# Side-chain swaps in a minibinder against a glyoxalase-family protein

The target is a bacterial protein of the glyoxalase/bleomycin resistance/extradiol dioxygenase family.

Target sequence: MIASLNPFLNFAGDAKAAIALYEKALGAKVEAIMPWTAEMMGGGDVPPGMTDKVMYAKLAIGNGAIELSDVPPGIEVGVGNNHQVILHIETPDKLDKIFNALGDGGEVQMPPENMFWGARYAKLVDRFGISWAFHCQLEPPPQ

Starting minibinder sequence: SLLDDFIKGFIELMRAMNKIIKEAREKMEAAGLSKETIDETDEAMKNVQYAVAPYIMKAFMHYYNSLQ

In silico complex, binder last:
């Protein structure tokens, strides 16, 4: 049995700024954060340029979570276009607010629009290169 | 707390890896290897530690999260 499914996001040194954005835009709550420090490395060396970067973090968002880290030097962080994290949002007004906040400094791929299938939908890539989709089921019009 | 115990276990594992790296350097010095060879090998071992540490942390955190 699968117990849960969480996206894991990799960053190249700017995970703290991403956490701040997700706290502000998504209402994310930091459940755990472990830094790249000499203490965490048992008194040993920290990778060059990684001091106080994020070794691991978990953020609670709605009924789910995301996990993330700053990868050490020598591991590449690529930006793909064949995946995205989808947010199912309760109201169109909330979708628009989250879209505007999360998309600050990023690239809009589809602005928020009401689609013919009865949902408000949007897509963006945030300023850290993470791809997001936004979905809100619209209420049917009163008959 | 249970989370503190998991973090402590991770730190102890990193400490054990530091000891292995230090012992390897000492053995290479005792064997009379050149400073250049010793320094290059020591740096390579630390780079392996850096590469695996986040995977070990992820594994510890996944197990911790499964208990919540």
């Amino acid at each position: 049995m699968i117990a849960s499914l969480n996206p894991f996001l990799n960053f190249a040194g700017d995970a703290k700024a991403a956490i701040a954005l997700y706290e502000k835009a998504l209402g994310a709550k930091v459940e755990a954060i472990m830094p790249w420090t000499a203490e965490m490395m048992g008194g040993g060396d920290v990778p060059p340029g990684m001091t106080d970067k994020v070794m691991y973090a978990k953020l609670a968002i709605g009924n789910g979570a995301i996990e993330l880290s700053d990868v050490p030097p020598g591991i590449e962080v690529g930006v793909g276009n064949n995946h995205q994290v989808i947010l199912h949002i309760e109201t169109p007004d909330k979708l628009d607010k989250i879209f505007n906040a999360l998309g600050d400094g990023g690239e809009v791929q589809m602005p928020p629009e009401n689609m013919f299938w009865g949902a408000r939908y949007a897509k963006l890539v945030d300023r850290f290169g993470i791809s997001w989709a936004f979905h809100c089921q619209l209420e049917p019009p009163p008959q | 707390s249970l989370l503190d115990d998991f973090i402590k276990g991770f730190i102890e594992l990193m400490r054990a890896m530091n000891k292995i790296i230090k012992e390897a350097r000492e053995k290479m010095e005792a064997a009379g290897l050149s400073k250049e060879t010793i320094d290059e090998t020591d740096e390579a071992m630390k780079n392996v530690q850096y590469a695996v540490a986040p995977y070990i942390m992820k594994a510890f955190m996944h197990y911790y999260n499964s208990l919540q």

All structures and binding outcomes here are computed predictions, with no measurements behind them.

## 1. Candidate p.Met61Gln

The swap p.Met61Gln, in the binder's second helix, is predicted to weaken binding. Methionine rests against target Met34 and Tyr56, whereas glutamine only grazes Ala32 and Tyr56, and nearby contacts rearrange. A polar amide probably covers this hydrophobic patch poorly. The starting design remains the incumbent.

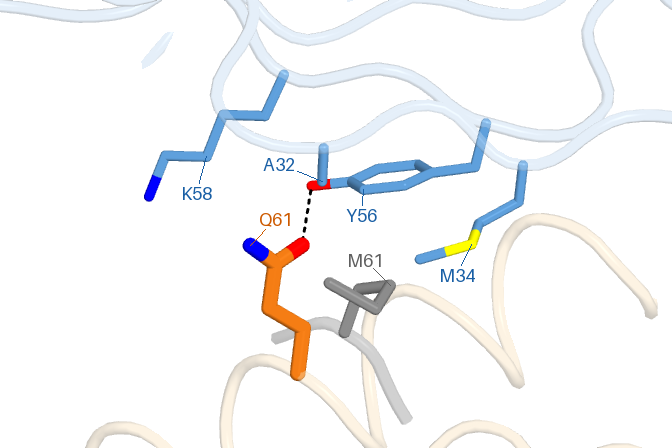
The p.Met61Gln swap, old side chain gray and new one orange, with target Ala32, Met34, Tyr56 and Lys58 in blue. Throughout, dashed lines are the polar contacts of just the one model drawn; the text follows the consensus of the predictions, so the two can differ.

## 2. Candidate p.Ile11Lys

In the first helix, p.Ile11Lys leaves predicted binding about the same. Lysine keeps isoleucine's contacts with target Glu39 and Met40 and adds a salt bridge to Glu39. The cost of drawing charges out of water may cancel their attraction. Ile11 stays.

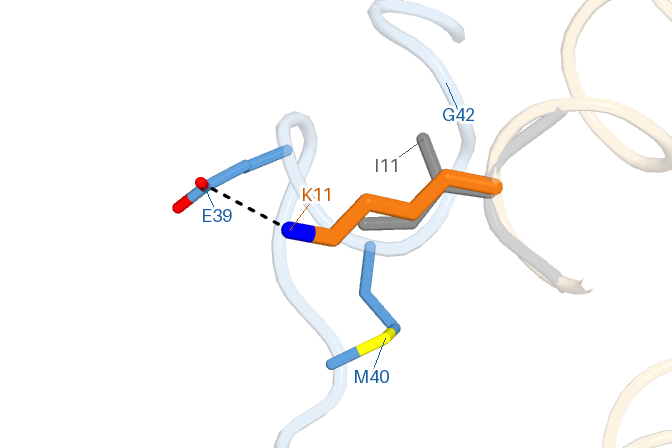
The p.Ile11Lys swap beside target Glu39, Met40 and Gly42.

## 3. Candidate p.Arg15Tyr

The predicted effect of p.Arg15Tyr, also in the first helix, is neutral. Both side chains merely brush target Gly42, so the aromatic ring seems to find little surface to cover. The incumbent stands.

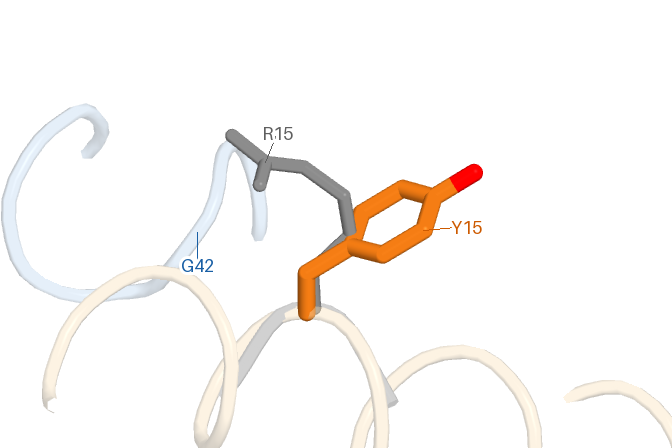
The p.Arg15Tyr swap near target Gly42.

## 4. Candidate p.Phe10Val

For p.Phe10Val, in the first helix, the predicted effect is negative. Phenylalanine lies against target Met40 and Met55, while valine makes no lasting contact. Methionines pack well around aromatic rings, and valine is probably too short to reach them. Phe10 is retained.

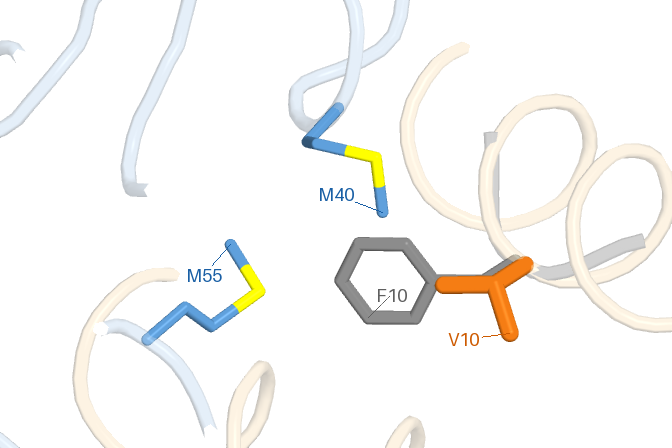
The p.Phe10Val swap with target Met40 and Met55.

## 5. Candidate p.Arg15Ser

With p.Arg15Ser, predicted binding hardly moves. Serine skims target Gly42, as arginine does. Charged, aromatic and small polar residues all fare alike here, suggesting that this side chain contributes little. Arg15 stays.

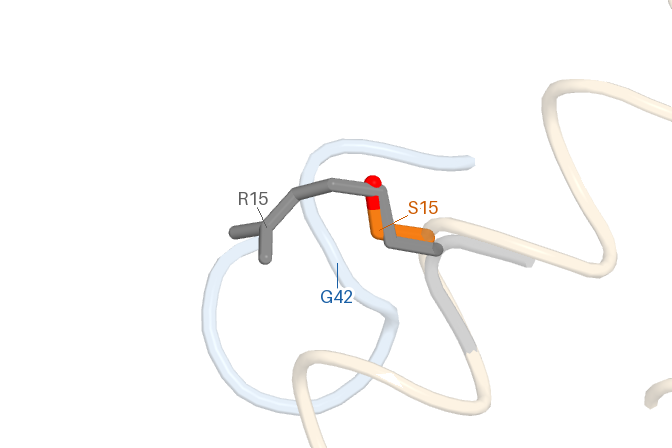
The p.Arg15Ser swap near target Gly42.

## 6. Candidate p.Pro54Trp

The second-helix swap p.Pro54Trp is predicted to strengthen binding. Proline contacts target Trp36 and Pro72. Tryptophan keeps these, extends to Asn10, Ser69, Val71 and Ile75, and hydrogen-bonds to Ser69. Elsewhere, binder Tyr50 gains target Pro73, while binder Ile7 and Met57 lose target Met34 and Tyr56, respectively.

The broad indole ring probably fills space between the target's strands and loops. Removing a mid-helix proline, which cannot donate a backbone hydrogen bond, may help too. This candidate becomes the incumbent.

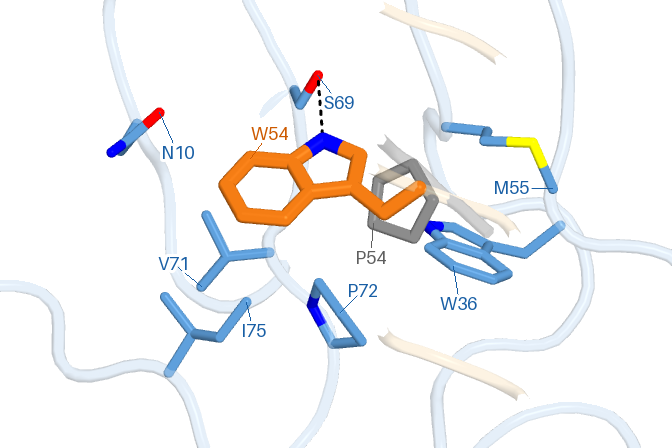
The p.Pro54Trp swap among target Asn10, Trp36, Met55, Ser69, Val71, Pro72 and Ile75.

## 7. Candidate p.Met61Lys

The swap p.Met61Lys has a negative predicted effect. Lysine keeps methionine's contact with target Tyr56 but loses Met34. Binder Asn65 gains a hydrogen bond to target Glu67, while binder Ile11 and Tyr50 lose some packing. Since glutamine also falls short here, this patch appears to prefer a nonpolar partner. Met61 stays.

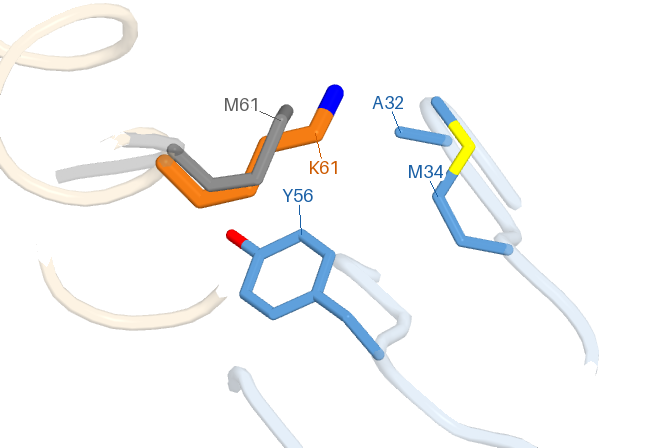
The p.Met61Lys swap with target Ala32, Met34 and Tyr56.

## 8. Candidate p.Ala51Leu

For p.Ala51Leu, in the second helix, the predicted effect is positive. Alanine scarcely reaches target Pro72, whereas leucine settles against Ile75, a loop residue that binder Trp54 also meets. The longer side chain plausibly buries more of this hydrophobic surface. Leu51 joins Trp54 in the incumbent.

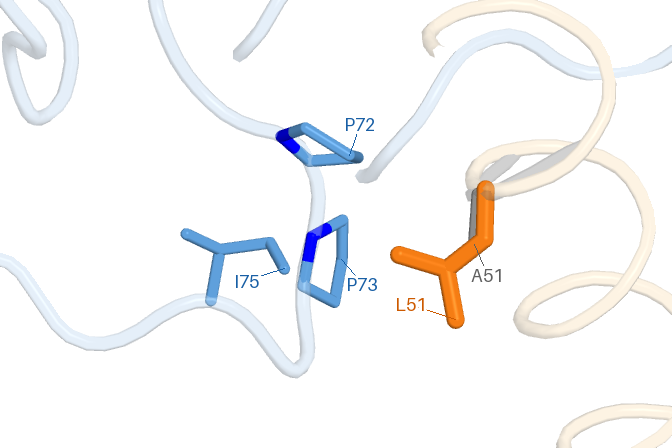
The p.Ala51Leu swap beside target Pro72, Pro73 and Ile75.

## 9. Candidate p.His62Gln

Late in the second helix, p.His62Gln makes little predicted difference. Histidine hydrogen-bonds to target Glu67, while glutamine has only glancing contact with Phe8 and Glu67. That bond may be worth little because water can replace it. His62 is kept.

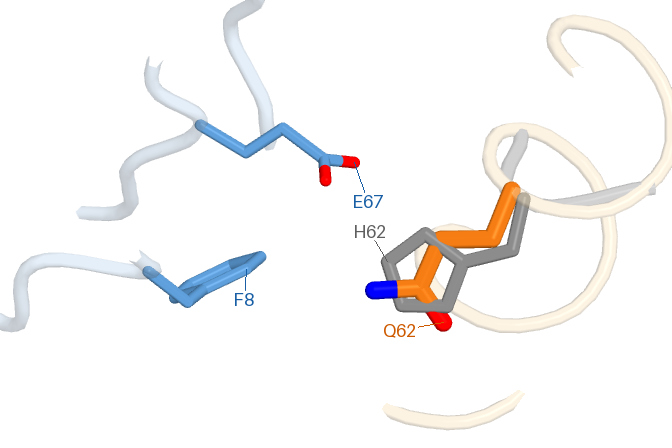
The p.His62Gln swap near target Phe8 and Glu67.

## 10. Candidate p.Tyr50Met

Predicted binding is roughly unchanged by p.Tyr50Met, in the second helix. Tyrosine contacts target Trp36, Met41, Asp45, Val46, Pro47 and Pro73, and hydrogen-bonds to the Val46 backbone. Methionine keeps only Trp36, Pro47 and Pro73 but adds the target's own Met50, and binder Asn47 closes in on target Pro73. The fresh packing may offset the losses. Tyr50 remains.

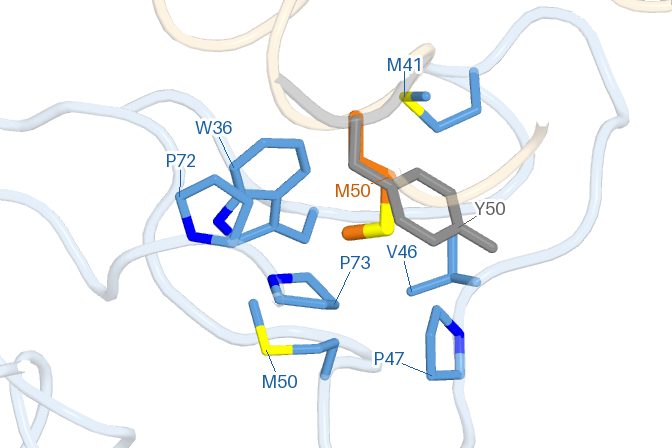
The p.Tyr50Met swap among target Trp36, Met41, Val46, Pro47, Met50 and Pro73.

## 11. Candidate p.Ala16Glu

The first-helix swap p.Ala16Glu is predicted to be neutral. Neither residue holds a contact with the target, so the added charge presumably sits in solvent. The swap is not carried forward.

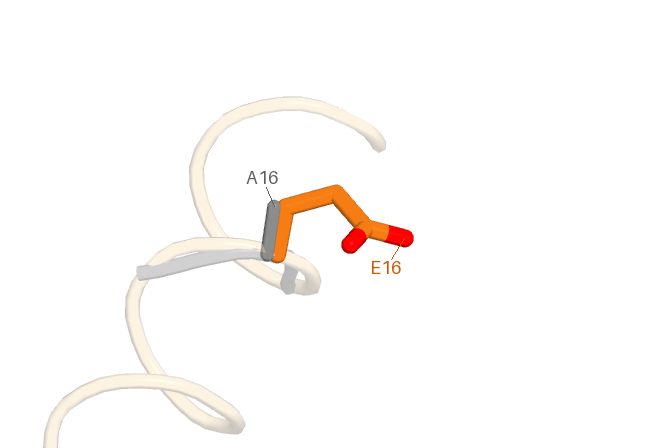
The p.Ala16Glu swap, with no target residue close enough to draw.

## 12. Candidate p.Asn47Asp

In the second helix, p.Asn47Asp has no appreciable predicted effect. Asparagine and aspartate are similar in shape, and each only brushes target Pro73, which offers no charge to pair with. The incumbent keeps Asn47.

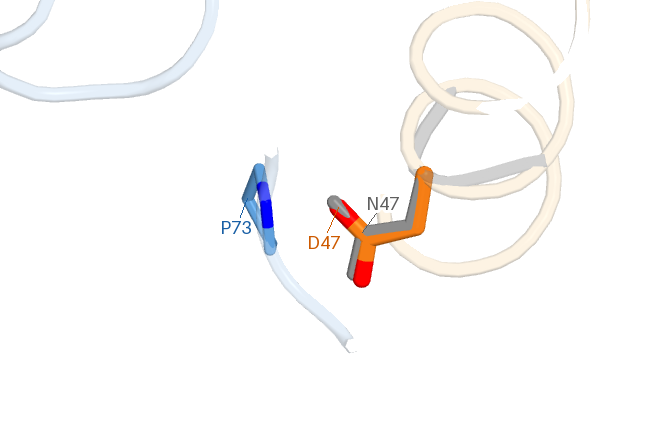
The p.Asn47Asp swap near target Pro73.

## 13. Candidate p.Lys58Glu

Reversing a second-helix charge with p.Lys58Glu is predicted to weaken binding. Both side chains lean on target Phe8, and binder His62 now does too, so lost contacts do not explain the result. Repulsion from target Glu67 is one possibility. The binder keeps Lys58.

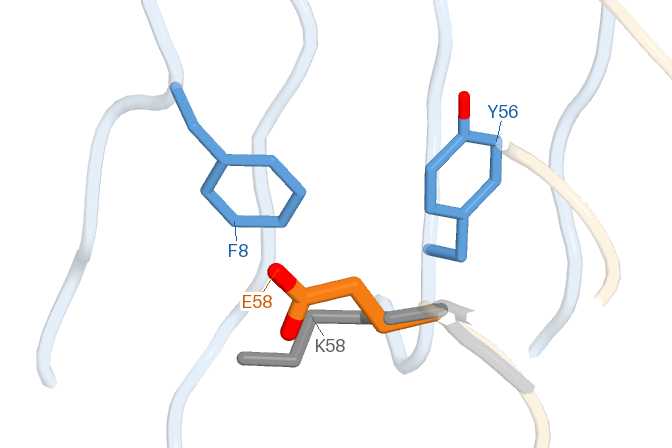
The p.Lys58Glu swap with target Phe8 and Tyr56.

## 14. Candidate p.Leu3Phe

Near the start of the first helix, p.Leu3Phe leaves predicted binding much as it was. Phenylalanine meets target Met34 just as leucine does, while binder Ile7 loses target Met40. The extra bulk finds no new partner, and Leu3 stays.

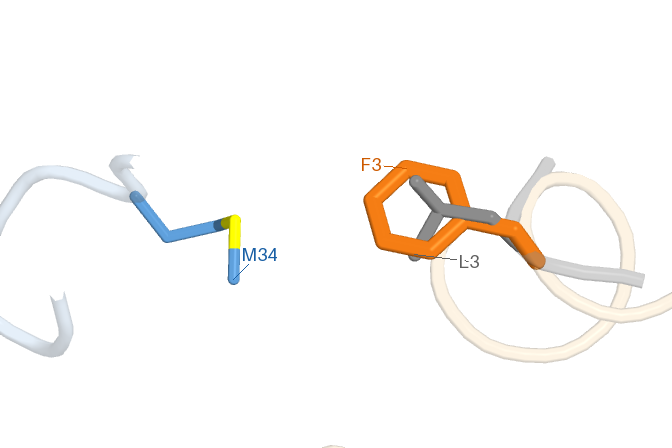
The p.Leu3Phe swap beside target Met34.

## 15. Candidate p.Leu3Gln

The predicted effect of p.Leu3Gln is negligible. Glutamine preserves the contact with target Met34. Aliphatic, aromatic and polar side chains all serve here, perhaps because the helix end is partly exposed. The incumbent is unchanged.

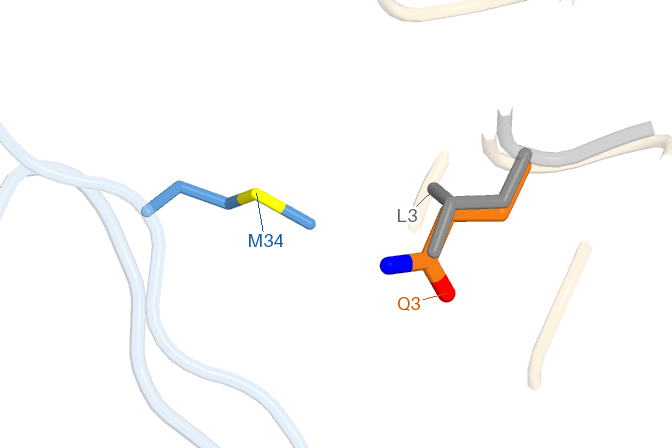
The p.Leu3Gln swap beside target Met34.

## 16. Candidate p.Asp39Glu

Lengthening a second-helix side chain with p.Asp39Glu barely alters predicted binding. The charge is conserved, and neither residue makes a stable contact with the target. Binder Asp39 stays.

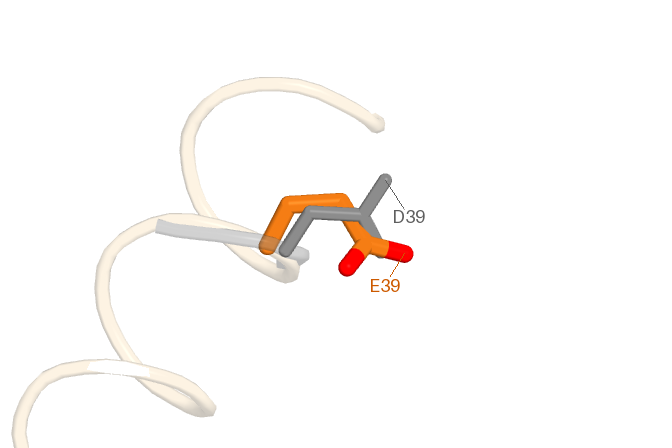
The p.Asp39Glu swap, with no target residue in drawing range.

## 17. Candidate p.Met17Leu

For p.Met17Leu, in the first helix, the predicted effect is neutral. Neither side chain engages the target consistently, and leucine probably fills the same hydrophobic role within the binder. Met17 is retained.

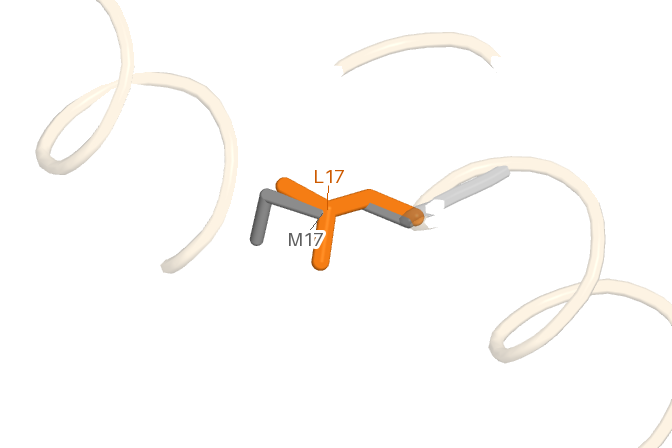
The p.Met17Leu swap, with no target residue near enough to show.

## 18. Candidate p.Tyr50Thr

The swap p.Tyr50Thr is predicted to weaken binding. Threonine keeps target Trp36 and Pro47 and picks up Pro72, but gives up Met41, Asp45, Val46, Pro73 and the backbone hydrogen bond. Methionine also lacks that bond yet is tolerated, so threonine's short reach is the likelier problem. Tyr50 stays.

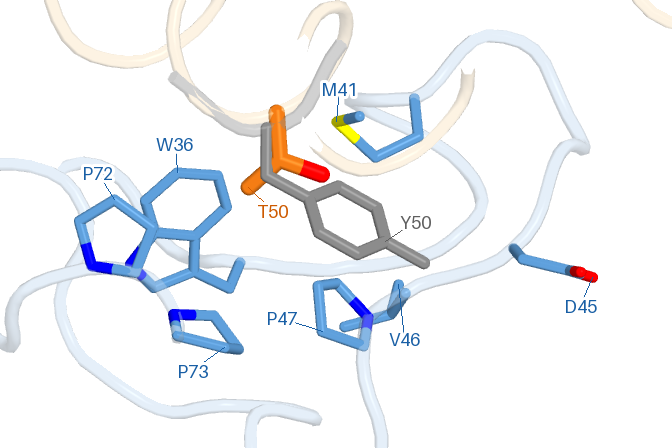
The p.Tyr50Thr swap among target Trp36, Met41, Asp45, Val46, Pro47, Pro72 and Pro73.

## 19. Candidate p.Thr37Glu

Early in the second helix, p.Thr37Glu has a positive predicted effect. Neither residue makes a lasting target contact, so the interface offers no explanation. Glutamate favors helices more than β-branched threonine does and might steady the fold. This candidate becomes the incumbent.

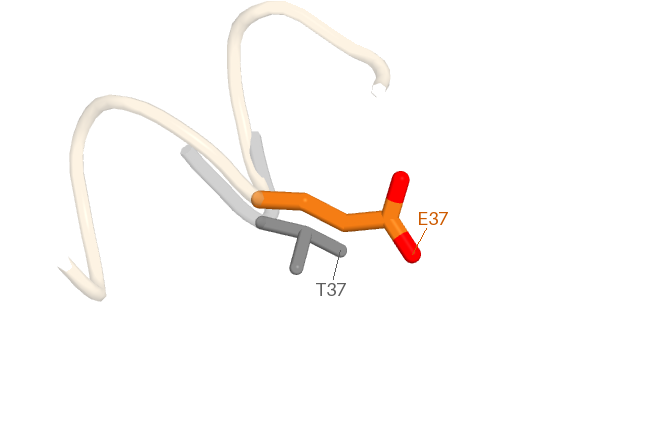
The p.Thr37Glu swap, with no target residue close enough to draw.

## The resulting design and what the target favors

The best design overall carries p.Pro54Trp, p.Ala51Leu and p.Thr37Glu. It is predicted to bind far better than the start, and its interface is modelled with confidence.

Final sequence: SLLDDFIKGFIELMRAMNKIIKEAREKMEAAGLSKEEIDETDEAMKNVQYLVAWYIMKAFMHYYNSLQ

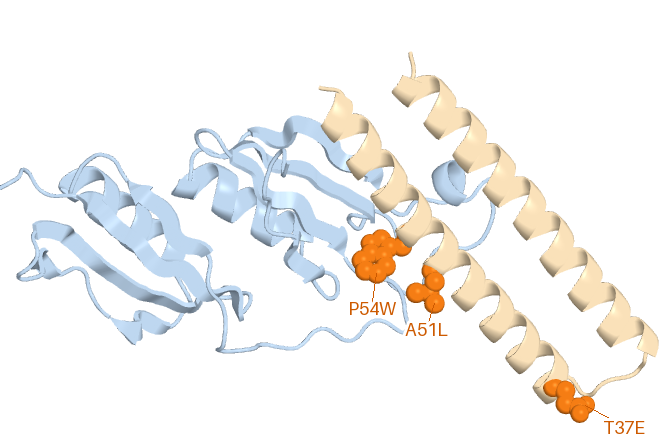
The whole final complex, target pale blue and binder pale orange, with side chains that differ from the start as orange spheres.

The predictions favor generous hydrophobic coverage from the binder's second helix. Position 54 does well with tryptophan, which spans target Trp36, Val71, Pro72 and Ile75 and hydrogen-bonds to Ser69. Position 51 benefits from a leucine reaching target Ile75, and position 50 suits a long side chain, tyrosine or methionine, against the target's loops. The predictions also favor phenylalanine at binder position 10, against target Met40 and Met55, methionine at 61, beside target Tyr56, and lysine over glutamate at 58. Away from the interface, glutamate is preferred to threonine at 37, for uncertain reasons.

Binder Ile7, Met14, Gln49, Ala53 and Met57 also lie against target methionines. Binder Asn18 hydrogen-bonds to the target backbone, Lys46 pairs with target Asp45, and Asn65 hydrogen-bonds to target Tyr56. No candidate tests these positions, so their preferences are unknown.

Binder positions 3, 11, 15, 16, 17, 39, 47 and 62 tolerate the swaps tried, and an added salt bridge from position 11 brings no predicted gain. The changes to avoid, on these predictions, are a short side chain at 10 or 50, a polar or charged one at 61, and an acidic one at 58.